Side-chain swaps in a nanobody against a cupin domain-containing protein

The target is a cupin domain-containing protein from Eubacteriales: MKLTRINKIIEKRFGGKGHLISDSILGTEQMSGGCRMYSEITLEKGCSLGIHKHEGETETYFIIEGKGLYYDNGESYNVAAGDVLFCDNGESHGMENNGDEKLKFIALILEK

The starting nanobody, numbered sequentially along its chain, is: QVQLVESGGGLVQAGGSLRLSCAASGFIDSRDAMAWFRRAPGKEREFVAYIDVSGGYTEYTDSVKGRFTISRDHAKNTVSLQMNSLRPEDTAVYYCAKEGSPLSPDDDYWGQGTRVTVSA

Predicted structure:
């Protein structure tokens, strides 16, 4: 069946700058096998996800458009479309759009 | 299990000070990103203060800058909020929080809250 995508604007909550746009790929009814989230995330210029830690789960970002600065357990490095970024259980990560265009990535959260 | 327990709330006169503490248990390391939020009567919960994983970035809502200080004590596995120069508008229930994921707000971890009342 063709799924309807749900767009949400999530304002800065803890750390991070501006807002993020979340477009669902899977809704709650389609979640199974330990999947907690499967969504497309857009960070507009100057927006960021705050640094956060995962417990009992993993998170993967697949960059589909744009460039960003990725925090990875105390290191930071540039990322671009085509990159895959994995945050394992007990690790911390974050993302900032420090470029001039939108940064889009697929986010997947799997429970352990 | 993650559990967050706030303490240190109470009644204080305007201009006074209080120190709130948040005791973390389970797998939470006090070096994790942590925040304080508050809910005033009849209002939505609002951000107050944040301390990040990378060891020293702090952020405050504008109305508390210069008056409140968030800090952590690794030995006690606690996060604290020092509140100085308190005003009646600071009256609220204060919550300690750990973000589960910035992308999944419903998965955040919240304490039960501690009440702060500031009398004129």

Every structure and outcome here is a computed prediction, and none has been tested by experiment.

1. Does L103Y, in the binder's CDR3 loop, loosen its hold on the target? No, the predicted hold becomes firmer. The starting design has no reliable placement on the target, so the leucine's contacts are unknown. The tyrosine settles against the target's M37, I41, L49, E59, A107 and I109, and forms hydrogen bonds to target E59 and Y61. A mostly greasy pocket with some polar groups plausibly suits a ring tipped with a hydroxyl. This variant becomes the running best.

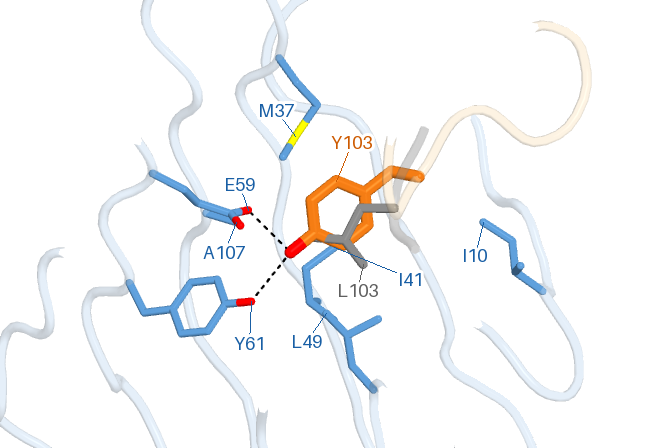
L103Y, with the old side chain in gray, the new one in orange, and target residues I10, M37, I41, L49, E59, Y61 and A107 in blue. The close-ups each come from a single predicted structure, whose polar contacts are dashed; the text follows the consensus of the predictions, so the two can differ.

2. How would S101L, also in CDR3, change the interaction? It is predicted to strengthen it, and the swap is kept. Leucine retains the serine's backbone hydrogen bond to target R13 and adds packing against target R36 and M37. Elsewhere, binder Y103 loses contact with target I109, while binder R31 gains a salt bridge to target E57 and rests against target R36 despite their like charges. The added nonpolar contact probably helps, though these other shifts may contribute.

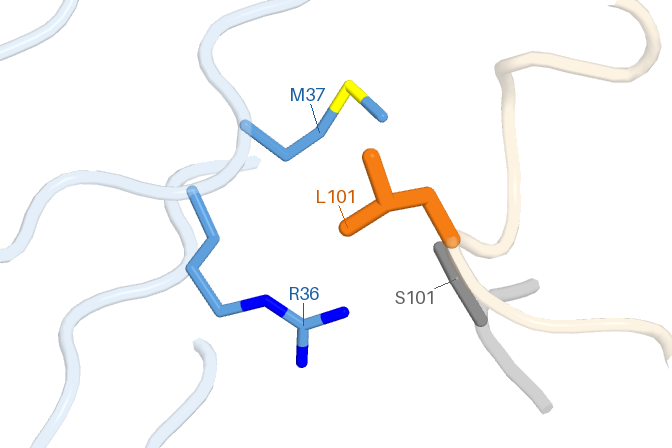
S101L beside the target's R36 and M37.

3. Does the G100D variant bind more tightly or more loosely than the running best? Far more loosely, by prediction, so the glycine stays. This CDR3 residue only grazes target R13 and F14, yet with aspartate the binder can no longer be placed with confidence. An acid near an arginine might look attractive, but the loop may need glycine's small size or its unusual backbone freedom.

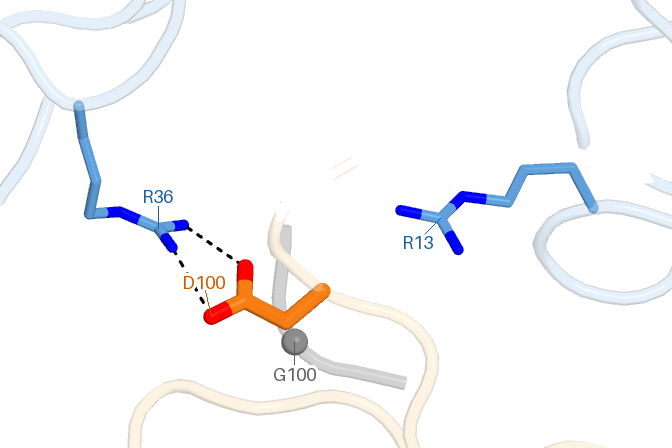
G100D with the target's R13 and R36.

4. Does V53S, in CDR2, show enhanced affinity over the running best? Yes, the computed affinity is enhanced, and the serine is carried forward. Valine lies against target K53 and E55, whereas serine only brushes K53. Less contact does not by itself explain a gain, but a small polar group may sit more comfortably than a greasy one beside these charged residues.

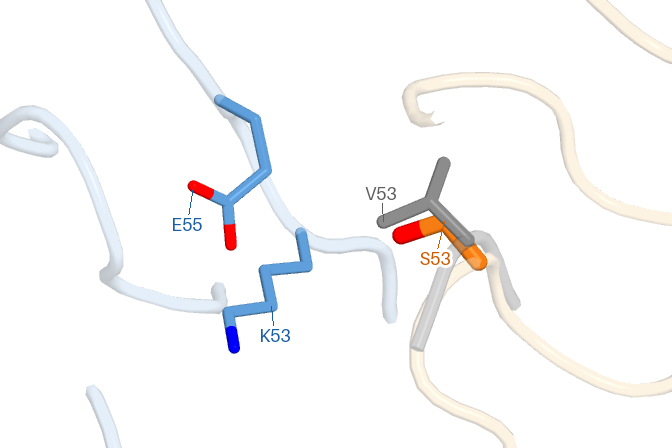
V53S next to the target's K53 and E55.

5. Does Y57F reduce how well the binder holds on? No, the modelled hold is about the same. The CDR2 tyrosine rests on target I51. Phenylalanine keeps that contact and also reaches target Y71, and binder S104 gains a backbone hydrogen bond to target R13. The hydroxyl seems dispensable in this setting, but removing it brings no clear benefit, so the running best keeps its tyrosine.

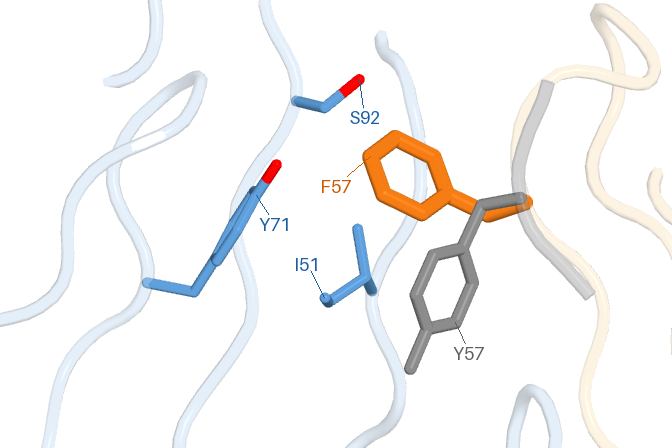
Y57F with the target's I51, Y71 and S92.

6. What would S104H, in CDR3, do to the interaction? It is expected to weaken it, and the swap is dropped. Serine makes only glancing contact with target I10, R13 and M37, and histidine touches target S24, T28 and M37 just as lightly. The ring may be extra bulk to accommodate with no snug fit in return, though such faint contacts say little about the cause.

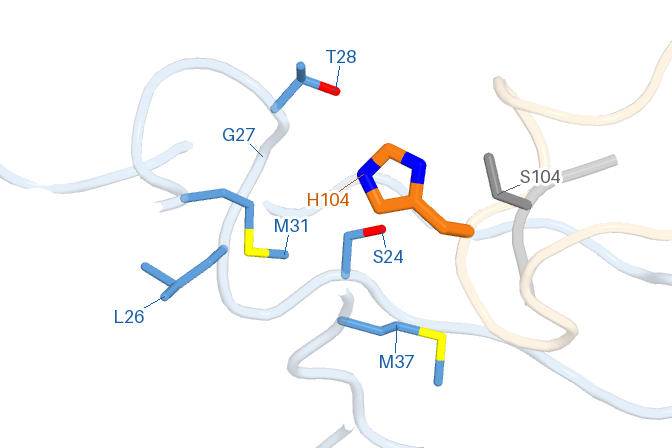
S104H among the target's S24, L26, G27, T28, M31 and M37.

7. Is binding tighter or looser with G100P? The prediction is much looser, and the running best stands. Glycine's light touch on target R13 and F14 gives way to a complex with no dependable arrangement. Proline both adds bulk and locks the backbone, so this fits the idea that CDR3 needs a tight fit or a shape that glycine allows.

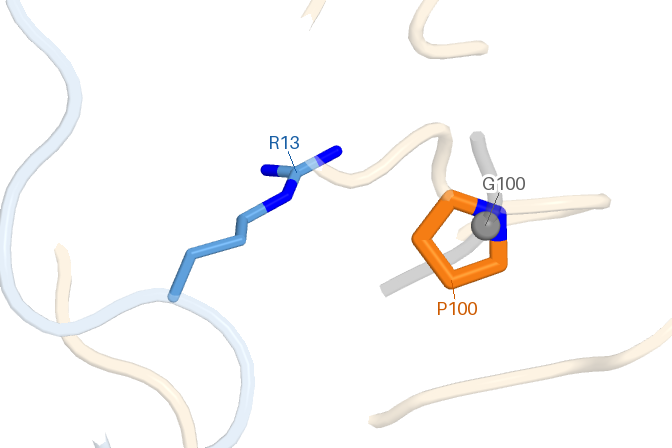
G100P beside the target's R13.

8. Does G100Y enhance affinity? No, the predicted affinity is greatly diminished, and glycine again remains. An aromatic ring could in principle stack on target R13 or F14, which glycine scarcely reaches, but no trustworthy pose emerges. An acid, a rigid ring and an aromatic all fare badly, which suggests that the trouble lies in losing glycine itself.

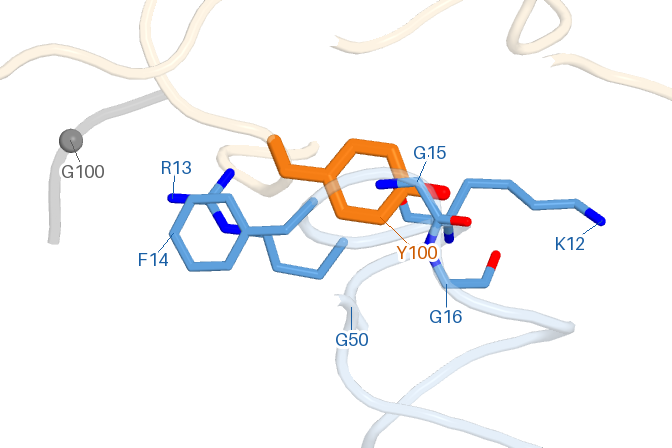
G100Y laid onto the earlier design's pose, with the target's K12, R13, F14, G15, G16 and G50.

9. Does P102E loosen the binder's grip? Yes, the computed grip is reduced, so the proline is retained. In CDR3, it lies against target F14 and I109 and makes a backbone hydrogen bond to target R13. Glutamate trades these for packing and a salt bridge with target R36. Its neighbours shift too: binder L101 leaves target R36 and M37 for F14 and H52, and its backbone bond to R13 passes to binder G100. The new charge pair apparently does not repay the disturbance to the loop.

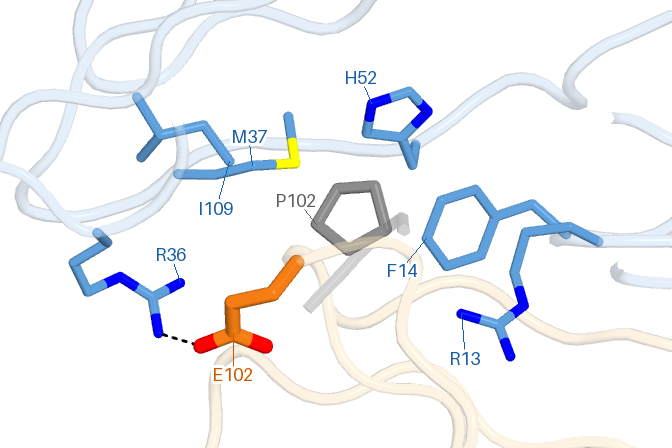
P102E with the target's R13, F14, R36, M37, H52 and I109.

10. How would Y103R alter the interaction? It is predicted to weaken it severely, and the swap is set aside. In the running best, the tyrosine nestles among target L20, M37, I41, L49, E59 and A107, with hydrogen bonds to target E59 and Y61 and a backbone bond to target S22. With arginine, the binder's position becomes uncertain. Arginine could conceivably pair with the target's E59, but burying a charge among so much hydrocarbon is probably too costly.

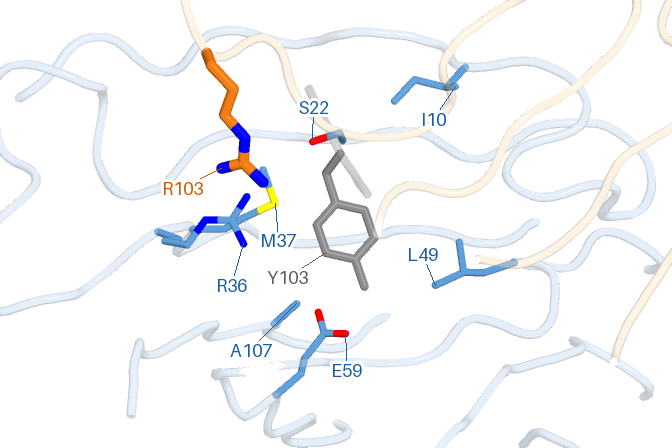
Y103R laid onto the earlier design's pose, with the target's I10, S22, R36, M37, L49, E59 and A107.

11. Would the D108Y variant bind more tightly or more loosely than the running best? Far more loosely, as modelled, so the aspartate stays. This CDR3 residue forms a salt bridge with target R13, which a neutral tyrosine cannot do, and the variant finds no convincing seat on the target. The charge pair may hold R13 where the loop's backbone can bond to it.

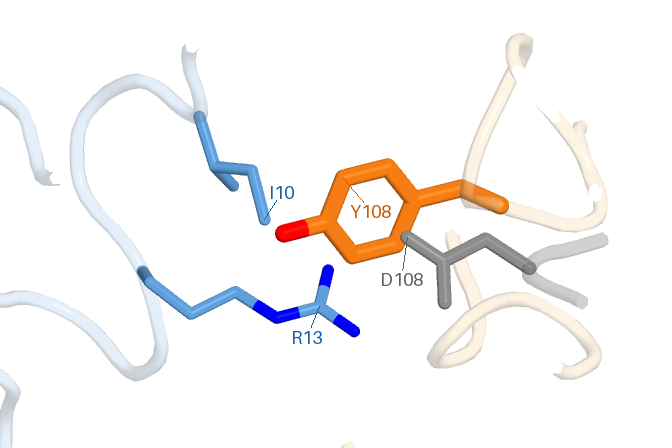
D108Y laid onto the earlier design's pose, with the target's I10 and R13.

12. Does P102I improve on the affinity of the running best? No, the expected affinity falls sharply, and the swap is not kept. Isoleucine is greasy enough that it might replace proline against target F14 and I109, and its backbone could still bond to target R13. Yet the variant cannot be reliably placed. Taken with P102E, this suggests that proline's shaping of the loop matters beyond its nonpolar surface.

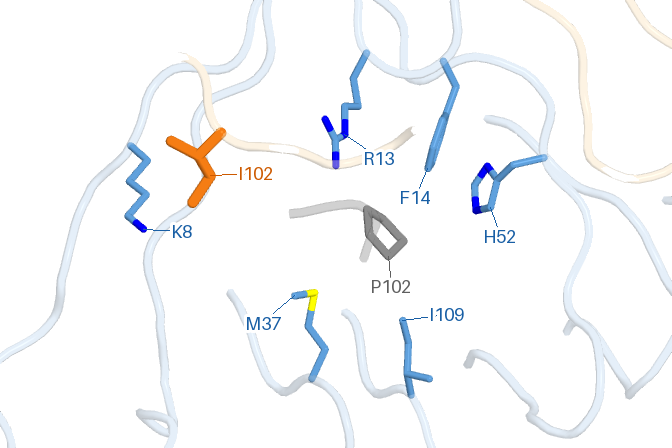
P102I laid onto the earlier design's pose, with the target's K8, R13, F14, M37, H52 and I109.

13. Does S54Y, in CDR2, lessen the hold on the target? Yes, the predicted hold is reduced, and the serine remains. Serine only skims target K53, while tyrosine presses against it. As at binder position 53, the variant with more contact on this lysine fares worse, so this charged patch may prefer small polar neighbours.

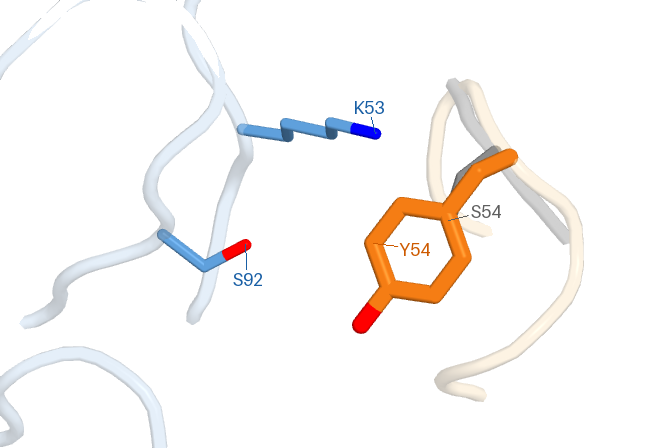
S54Y near the target's K53 and S92.

14. What effect would Y103E have on the interaction? It is computed to weaken it greatly, leaving the running best unchanged. The swap removes the ring that sits among target L20, M37, I41, L49 and A107 and the hydroxyl available to target E59 and Y61, and no credible pose remains. In that pocket, glutamate would face greasy walls and another acid. Since both charges fare badly here, the site appears to want a neutral occupant.

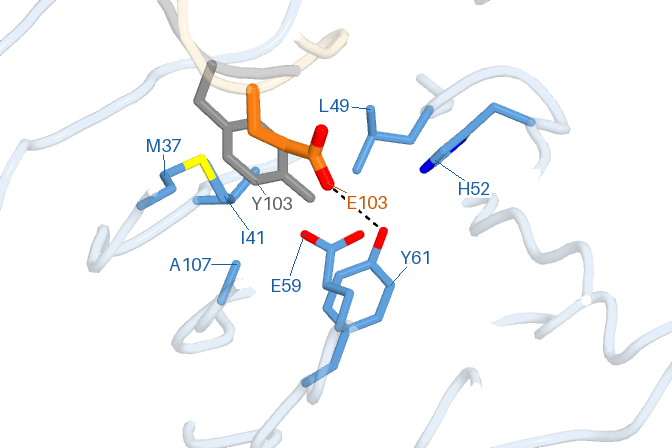
Y103E with the target's M37, I41, L49, H52, E59, Y61 and A107.

15. Does E99L, in CDR3, make binding tighter or looser? Tighter, by prediction, and it joins the running best. Glutamate lies against target R13 and F14 and forms a salt bridge with R13, while leucine keeps only the contact with F14. Also lost are binder R31's salt bridge to target E111, binder Y103's backbone bond to target S22, and binder P105's contact with target K8. These losses do not explain a gain. Perhaps leucine is a better neighbour for the phenylalanine ring, while binder D108 still supplies R13 with an opposite charge.

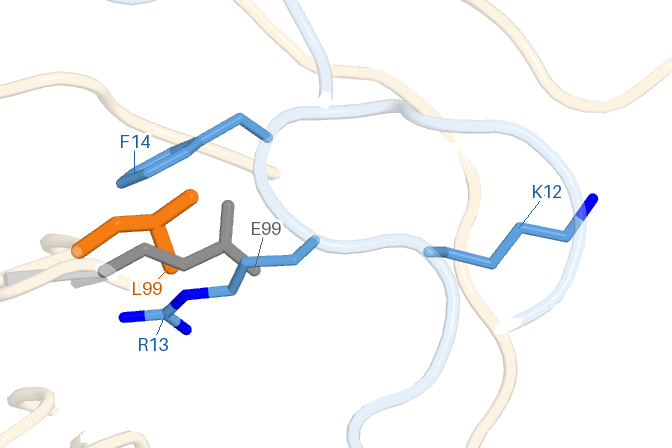
E99L beside the target's K12, R13 and F14.

16. Does Y57F, made now on the design carrying E99L, show enhanced affinity? No, the modelled affinity is greatly diminished, so the tyrosine stays. Tyrosine rests on target I51 and Y71, and phenylalanine keeps both and adds target S92, so the contacts do not account for the drop. The same swap is about neutral in step 5, a warning that a result on one sequence need not carry over to a close relative.

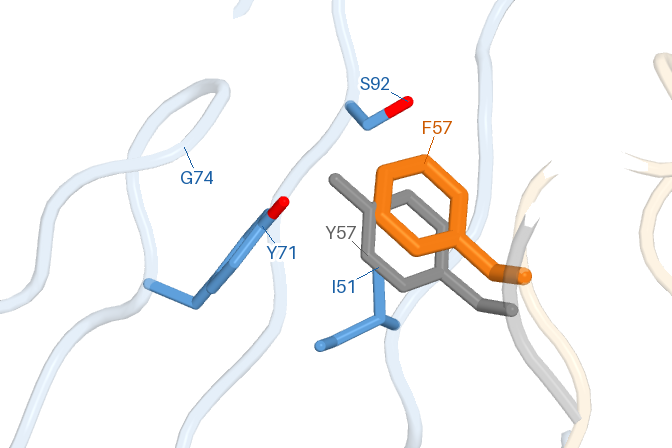
Y57F with the target's I51, Y71, G74 and S92.

The best design overall carries L103Y+S101L+V53S+E99L. It is predicted to bind far better than the start, with a confidently modelled interface, and its sequence is: QVQLVESGGGLVQAGGSLRLSCAASGFIDSRDAMAWFRRAPGKEREFVAYIDSSGGYTEYTDSVKGRFTISRDHAKNTVSLQMNSLRPEDTAVYYCAKLGLPYSPDDDYWGQGTRVTVSA

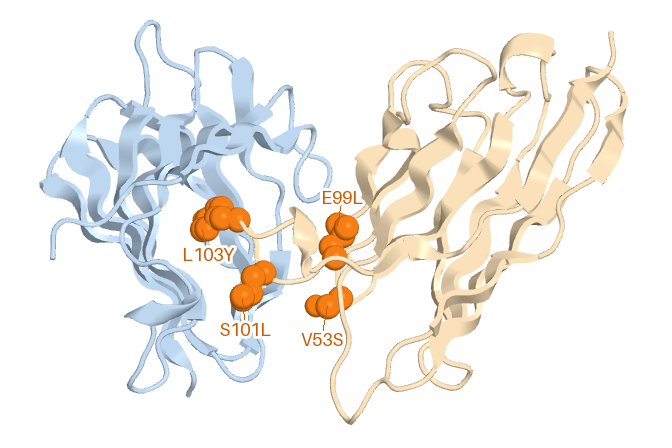
The whole final complex, with the target in pale blue, the binder in pale orange, and the side chains that differ from the start as orange spheres.

What, then, does this target want from a binder? The predictions favor an interface carried mainly by CDR3. Tyrosine at binder position 103 fills the pocket lined by target L20, M37, I41, L49 and A107 and bonds to target E59. Leucine at 101 covers target R36 and M37, while leucine at 99 and proline at 102 meet target F14. Target R13 is held by the backbone of binder residues 101 and 102 and by aspartate at 108. Glycine is favored at 100, little as it touches.

Around this core, binder A33 meets target F14, binder P105 meets target I10, and the binder's framework residues F47 and E59 lie against target G15, with F47 also reaching K12. Binder Y50 covers target F14 and G15 and bonds to the backbone of target I51. None of these is varied, so their preferences remain open. In the final setting, the predictions also favor tyrosine at binder position 57, against target I51 and Y71, and small serines at 53, 54 and 104.

They disfavor replacing binder G100 or P102, putting a charge at 103, trading the acid at 108 for tyrosine, and adding a bulky ring at 54 or 104. An extra contact or salt bridge alone is no assurance of better predicted binding.